Side-chain swaps in an antibody Fv modelled against a phage ABA sandwich domain

The target is a phage ABA sandwich domain-containing protein from Burkholderiales.

Target sequence: MSAPTDRELLELAAKAVGIVGEYRTAHQAYGDQFVDGIDTGARFWWNPLADVGDRYRLAQTLGMNIDFADCFVWKRTPTGVIQEFWGADYAGDDDAHAIVRLAAEIGLTQ

Starting Fv, with heavy (H:) and light (L:) chains each numbered sequentially and target residues left unprefixed: VH: QVQLVQSGAEVKKPGASVKVSCKASGYTFTHFAMHWVRQAPGQGLEWIGKIYATFGEAHFNQKFEDRATLTVDRSTSTVYMELSSLRSEDTAVYYCAKSDLGILAYWGQGTTVTVSS VL: DIQMTQSPSSLSASVGDRVTITCRTSGNARNRLAWYQQKPGKAPKLLIYNADSLEDAVPSRFSGSGSGTDYTLTISSLQPEDFATYYCQHYGSSRPTFGGGTKVEIK

Predicted starting complex, target first:
Amino acid sequence: MSAPTDRELLELAAKAVGIVGEYRTAHQAYGDQFVDGIDTGARFWWNPLADVGDRYRLAQTLGMNIDFADCFVWKRTPTGVIQEFWGADYAGDDDAHAIVRLAAEIGLTQ
Amino acid sequence: QVQLVQSGAEVKKPGASVKVSCKASGYTFTHFAMHWVRQAPGQGLEWIGKIYATFGEAHFNQKFEDRATLTVDRSTSTVYMELSSLRSEDTAVYYCAKSDLGILAYWGQGTTVTVSS
Amino acid sequence: DIQMTQSPSSLSASVGDRVTITCRTSGNARNRLAWYQQKPGKAPKLLIYNADSLEDAVPSRFSGSGSGTDYTLTISSLQPEDFATYYCQHYGSSRPTFGGGTKVEIK
């Protein structure tokens, strides 16, 4: 079993926050699109891996705990922790992937 | 009560592989990473890697990256650690341990792997 | 990765002694440090987490202290069951790292 693709992560993260749309790649080009993402009908596709605004709203909506110093994210529920994730587990020591990975975990359990 | 139960001791020859199981109970299996740590005779604790159960995504100490494989069977709440191309220095007790925010509060009983000609 | 330097590597002590074991980290561990006790043939047992928080059912003679790069495990009055090897562990990154261990032996 292998790590989820960016597409899988985005689809599950969208599910976690109730965003509806199809995943599109940039070379399927719609005007000025420059990154892959969920096509919600908006001018720019939704992609919290690439867009800081999408990422902040995702984390805020899901009530994430974020330690920016260590690139470490987690969410606590009444019954425990929903999985911690670390930026260092992803290429580039990437807090974007840690945040979206946690959102995907939440989306999978919905 | 969290319980981690590992498979029994193994004796292997150099060049072989070993696969150790760790069956988990008492918690939501997919909510916590499982770590593998080994301890050679008279030596300290050495981290091998971890696996997130939902997708089976694994992360390794670079030392083991080309020889170690971690897999998960969610239906039985079991994690497997396989180490290939065994050498005598791989003789150790292998532990699984449950993570909670990085703290390893629950450990399996350990599995002794002996590599000798 | 934060490297852990644990000292001493071994010590001899008598029942009733105050024992201190130190763990120095290569960078600021931000109190994300745990202490474990290990007896021969057994898995490590968690004693202290968050540098100074005592795990449930661990005797109060065990205490942890420190911050930044310097952490200490103290046993205020050593008991016969405390002869074991002790490890520190950093967990403030995706990869846990362990100190080299301190073997506490009866004098």

All structures and binding effects described here come from computation rather than measurement.

The first round makes H:K50→W + H:Y52→G in CDR-H2. The lysine forms a salt bridge with D89, while the tyrosine hydrogen-bonds to D89 and rests against Q83 and F85. The binder bearing these swaps is predicted to fall far short of the baseline, which is the starting design. No reliable pose emerges. Losing both polar partners of D89 is a plausible cause, although the swaps cannot be judged separately.

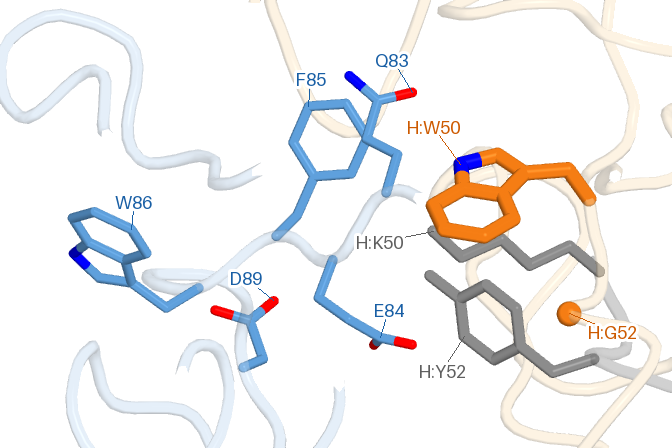
H:K50→W + H:Y52→G near Q83, F85 and D89, with old side chains gray, new ones orange and target residues blue. Throughout, dashed lines are the polar contacts of just the one model drawn; the discussion ignores those that don't recur across predictions.

Round 2 makes H:F55→T, replacing a CDR-H2 ring that lies against P4, L12, R101 and L108. This variant is predicted to engage the target far less strongly than the baseline. Its placement is uncertain, probably because a small, polar threonine cannot cover the largely nonpolar surface beneath the ring.

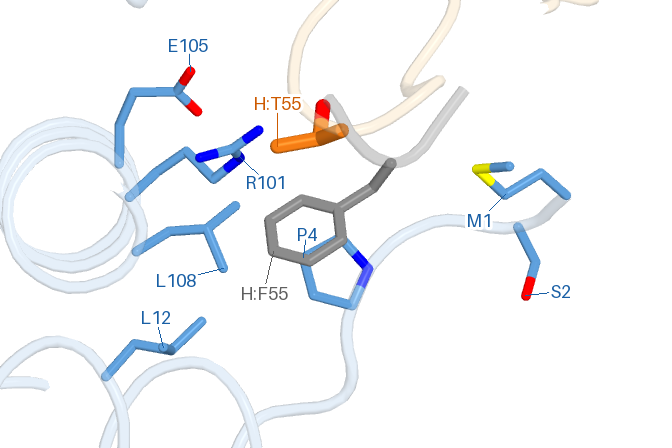
H:F55→T laid onto the earlier pose, near P4, L12, R101 and L108.

Round 3 makes H:T54→V + L:R32→T. The CDR-H2 threonine hydrogen-bonds to E105 and touches L108, and the CDR-L1 arginine bridges to D67 and D70 beside F72. The variant is expected to bind more tightly, and it becomes the baseline. H:V54 leans on E105, while L:T32 only grazes D70. Nearby, H:Y52 gains a hydrogen bond to the W86 backbone and closer contact with D89, and H:F55 reaches F85. Better seating of CDR-H2 may outweigh the lost polar bonds, but neither swap can be credited alone.

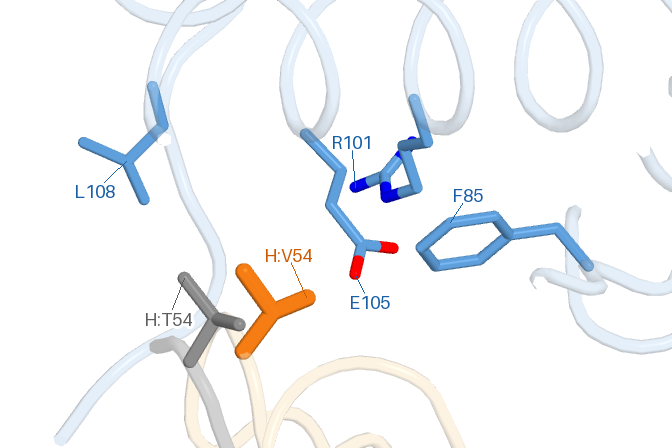
H:T54→V beside F85, R101, E105 and L108.

Round 4 makes H:Y52→H. The tyrosine lies against F85 and hydrogen-bonds to both D89 and the W86 backbone. With this swap, predicted binding weakens sharply. The model finds no dependable pose. Histidine is also aromatic and polar, but it is probably too short to reach the partners of the tyrosine hydroxyl.

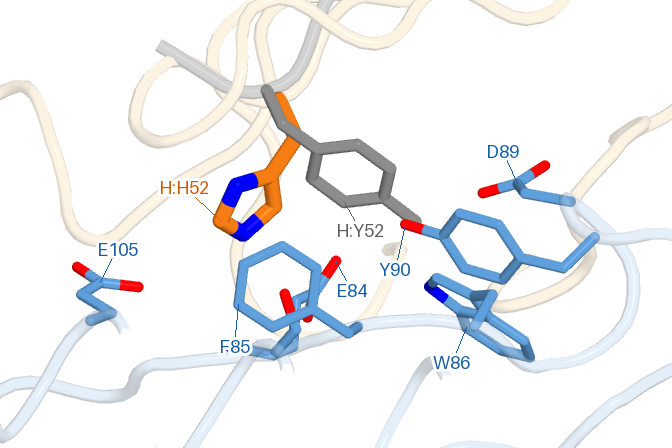
H:Y52→H laid onto the earlier pose, near F85, W86 and D89.

Round 5 makes H:V54→T + H:E57→D. The valine touches E105, while the CDR-H2 glutamate contacts A3, hydrogen-bonds to Y90 and forms a salt bridge with R101. Computed affinity after these swaps is greatly reduced. The complex cannot be placed with confidence. Aspartate keeps the charge but shortens its reach, which may be hard to accommodate when position 54 also changes.

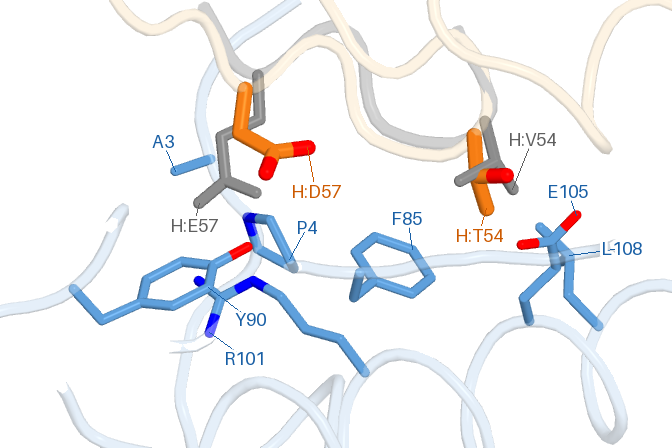
H:V54→T + H:E57→D laid onto the earlier pose, near Y90, R101 and E105.

Round 6 makes H:A33→I in CDR-H1, where the baseline's alanine has no persistent contact with the target. The predicted effect is to strengthen binding greatly, and the variant becomes the baseline. The isoleucine settles against E84 on a target strand. Its branched hydrocarbon probably fills space that alanine leaves empty: even a charged residue such as glutamate has a nonpolar stem to lean on.

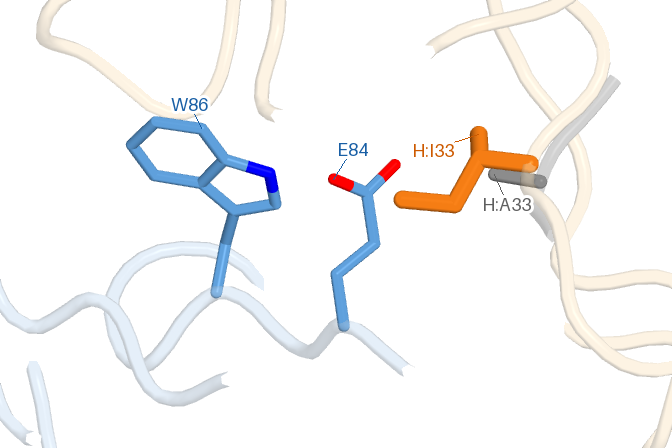
H:A33→I beside E84 and W86.

Round 7 makes H:G102→D at a CDR-H3 glycine that lightly brushes E84 and W86. The binder bearing the aspartate is predicted to perform far below the baseline. No convincing pose is found. A carboxylate here would probably be repelled by E84, and any side chain might crowd the site or strain a turn that glycine allows.

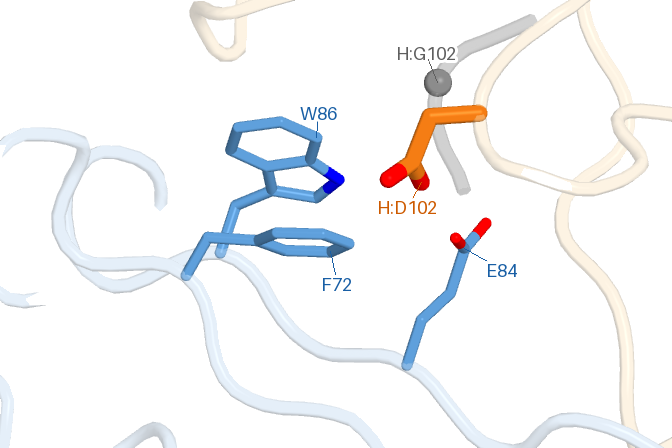
H:G102→D laid onto the earlier pose, near F72, E84 and W86.

Round 8 makes L:T32→K, at a threonine that now has no lasting target contact. The lysine variant is predicted to engage the target much less strongly than the baseline. It nevertheless forms salt bridges with D67 and D70, while H:E57 loses its close fit against Y90. These contacts do not readily explain so large a decline, and they show that matching charges need not yield a better prediction.

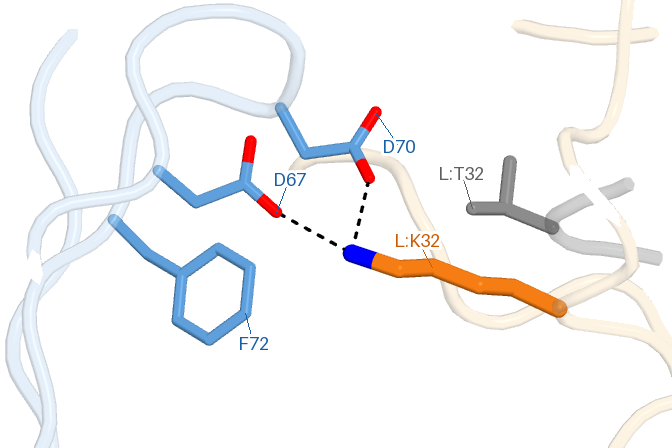
L:T32→K beside D67, D70 and F72.

Round 9 makes H:H31→Y + H:V54→T. The CDR-H1 histidine rests on V81 and Q83, and the valine on F85 and E105. This variant is expected to bind less tightly than the baseline. The tyrosine extends to T77, E105 and T109, and the threonine regains its hydrogen bond to E105 but leaves F85. Nonpolar contact may be worth more at position 54 than that bond, though the tyrosine could share responsibility.

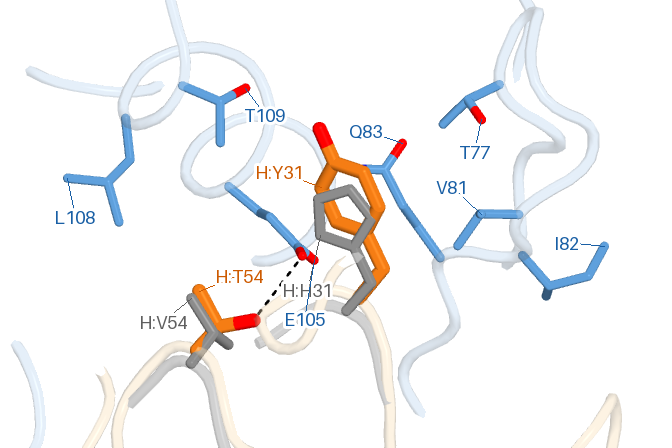
H:H31→Y + H:V54→T among T77, V81, Q83, E105 and T109.

Round 10 makes H:T28→I + H:D100→E. Both old residues are marginal, with the CDR-H1 threonine skimming V81 and the CDR-H3 aspartate skimming I82 and E84. With these swaps, modelled binding weakens markedly. Neither new side chain holds a target contact, the pose shifts, H:S99 loses its hydrogen bond to E84, and H:E57 loses its fit against Y90. One or both positions may therefore help shape the loops that do make contact.

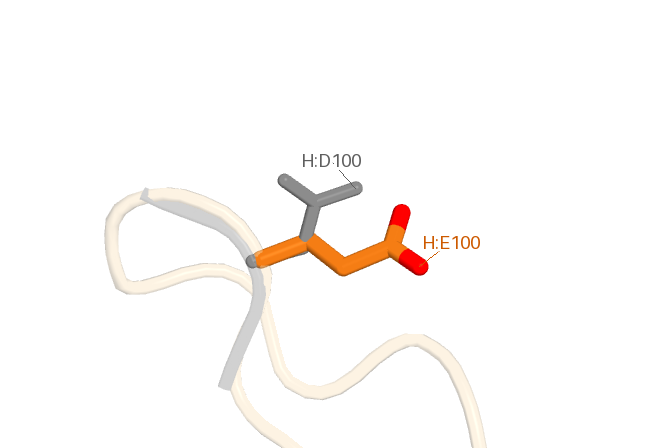
H:D100→E with the old binder laid onto the new pose and no target residue near enough to draw.

Round 11 makes H:F32→Y + L:R30→Y. The CDR-H1 phenylalanine lies against I82, and the CDR-L1 arginine forms a salt bridge with D70. Predicted affinity is much reduced. H:Y32 touches V81 and hydrogen-bonds to the I82 backbone, but L:Y30 finds no stable partner, and H:E57 again sits less closely against Y90. The lost salt bridge is a likely contributor, although the heavy-chain swap may also be costly.

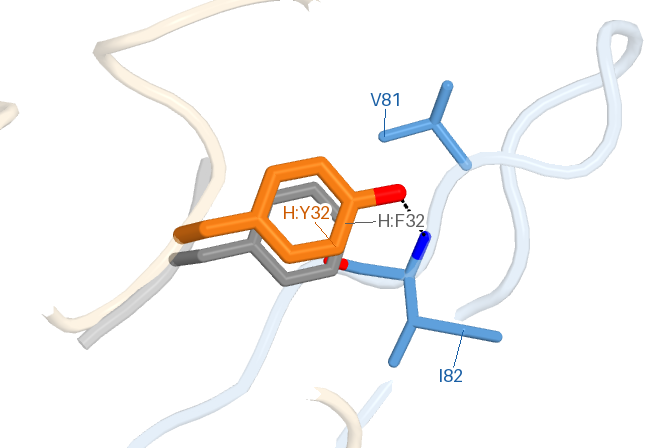
H:F32→Y beside V81 and I82.

Round 12 makes H:H31→Y + H:E57→D. The histidine contacts V81 and Q83, while the glutamate touches A3 and P4 and bonds with Y90 and R101. The predicted effect is to leave binding about as it is, so the baseline is retained. The tyrosine adds T77 and T109, and the aspartate keeps the R101 salt bridge but loses Y90 and P4. H:F55 trades F85 for L12 and L108. Gains and losses may cancel. Since each swap fares worse when paired with H:V54→T, suspicion falls on that threonine, although round 5 used an earlier baseline.

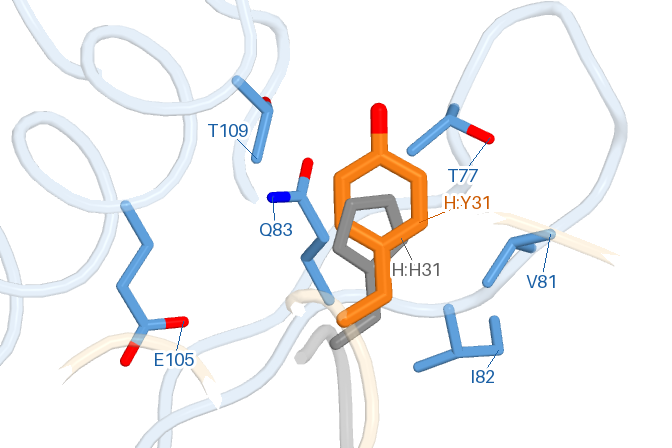
H:H31→Y among T77, V81, Q83 and T109.

Round 13 makes L:R30→E, reversing the charge of the residue that pairs with D70. The binder bearing this swap is predicted to do far worse than the baseline. It has no trustworthy pose. Glutamate probably turns attraction into repulsion near D67 and D70, and together with round 11 this suggests that the position needs a positive charge.

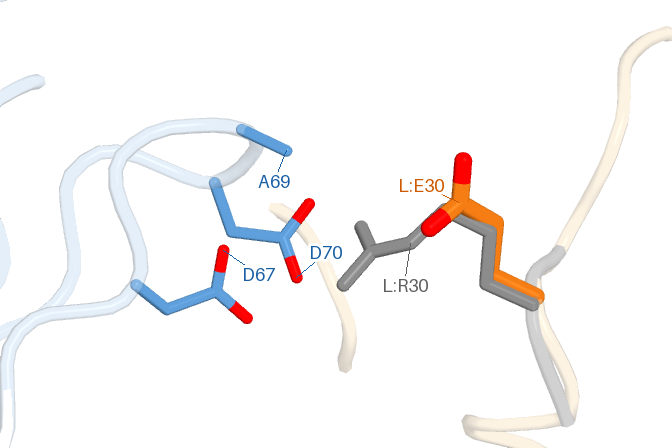
L:R30→E laid onto the earlier pose, near D67, A69 and D70.

Round 14 makes H:F55→M. In the baseline, the ring contacts M1, P4, F85, R101, A104 and E105, and the residue's backbone hydrogen-bonds to that of A3. The methionine variant is computed to engage the target far less strongly. It retains only P4 and A104. As threonine also fares poorly here, the site seems to need a broad, rigid ring, with hydrophobicity alone being insufficient.

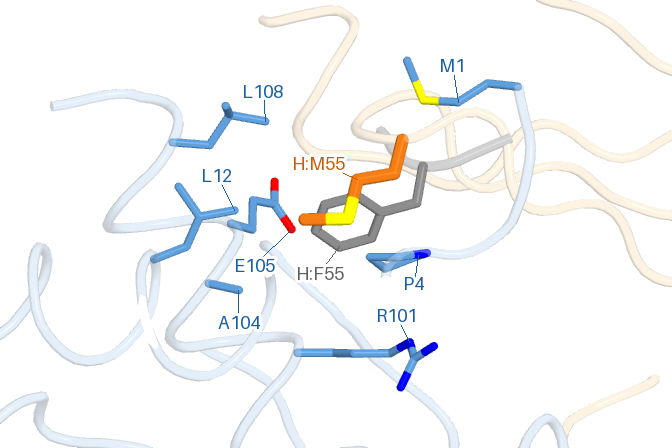
H:F55→M among M1, P4, R101, A104 and E105.

Round 15 makes H:S99→R + L:G92→W. The CDR-H3 serine hydrogen-bonds to E84, and the CDR-L3 glycine only just meets D70 and W86. This variant is expected to bind less tightly than the baseline. Yet the arginine bridges to E84 and lies against W86, while the tryptophan hydrogen-bonds to D67 and D70 and touches F72. The contacts do not account for the decline, though fitting bulky residues into these loops may carry a cost.

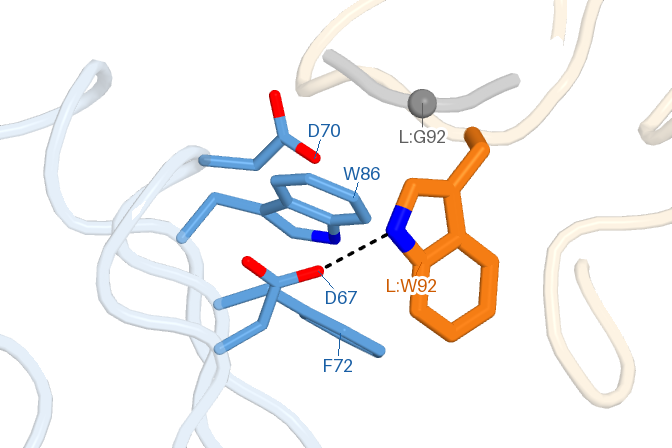
L:G92→W among D67, D70, F72 and W86.

Round 16 makes H:F32→P + L:T32→K. The phenylalanine rests against I82, and the threonine makes no regular target contact. With these swaps, predicted binding improves, and both enter the baseline. The proline touches V81, the lysine bridges to D67 and D70, and H:H31 gains contact with E105. Because the same lysine alone is strongly unfavorable in round 8, the proline makes the difference between the two variants, perhaps by setting CDR-H1 in a shape compatible with those salt bridges. Its effect without the lysine is untested.

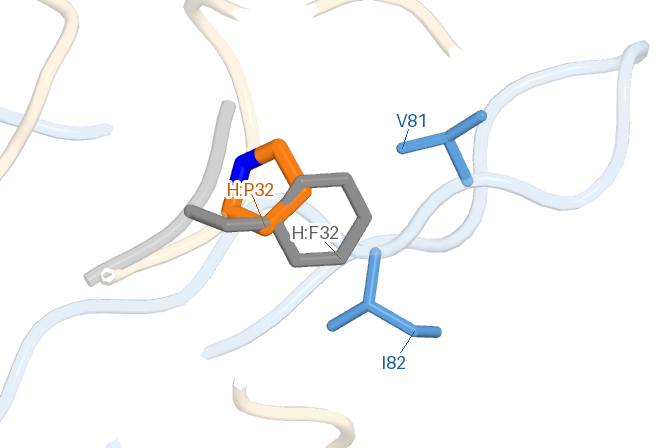
H:F32→P beside V81 and I82.

The round 16 design is the best overall, with a confidently modelled interface and far stronger predicted binding than the start. Its net changes are H:F32→P + H:A33→I + H:T54→V + L:R32→K.

Final sequence: VH: QVQLVQSGAEVKKPGASVKVSCKASGYTFTHPIMHWVRQAPGQGLEWIGKIYAVFGEAHFNQKFEDRATLTVDRSTSTVYMELSSLRSEDTAVYYCAKSDLGILAYWGQGTTVTVSS VL: DIQMTQSPSSLSASVGDRVTITCRTSGNARNKLAWYQQKPGKAPKLLIYNADSLEDAVPSRFSGSGSGTDYTLTISSLQPEDFATYYCQHYGSSRPTFGGGTKVEIK

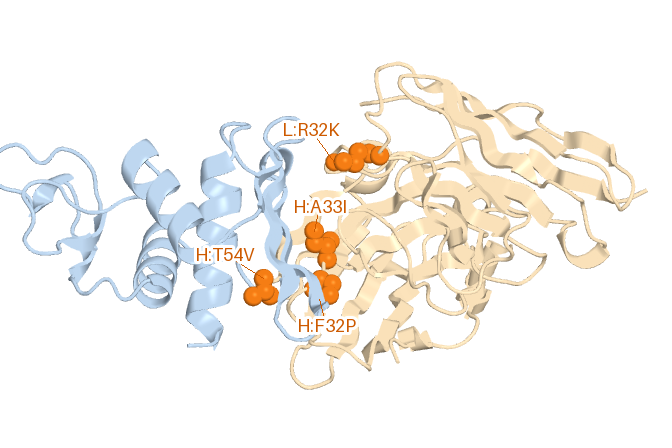
The final complex, with the target pale blue, the binder pale orange and side chains that differ from the start as orange spheres.

The predictions favor a binder anchored by CDR-H2. They call for phenylalanine at H:55, spread between P4, F85 and the helix bearing R101 and E105, and for tyrosine at H:52, reaching D89 and the W86 backbone. Lysine at H:50 supplies a positive partner for D89, although it is never varied alone. An acid at H:57 pairs with R101, with glutamate also reaching Y90, and valine appears preferable to threonine at H:54.

Along the target strand from V81 to W86, the predictions favor compact nonpolar side chains. Isoleucine at H:33 against E84 gives the clearest gain, and proline at H:32 is favored in combination with L:K32. The best design also keeps H:S99 bonded to E84 and H:L101 against F72, W74 and I82. The acidic D67 and D70 favor arginine at L:30, whereas lysine at L:32 is beneficial only alongside the heavy-chain proline.

The predictions argue against acids at H:102 or L:30, smaller residues at H:52 or H:55, and enlarging H:99 and L:92 together. They also caution against judging a swap by its new contacts, since added salt bridges and hydrogen bonds repeatedly accompany weaker modelled binding.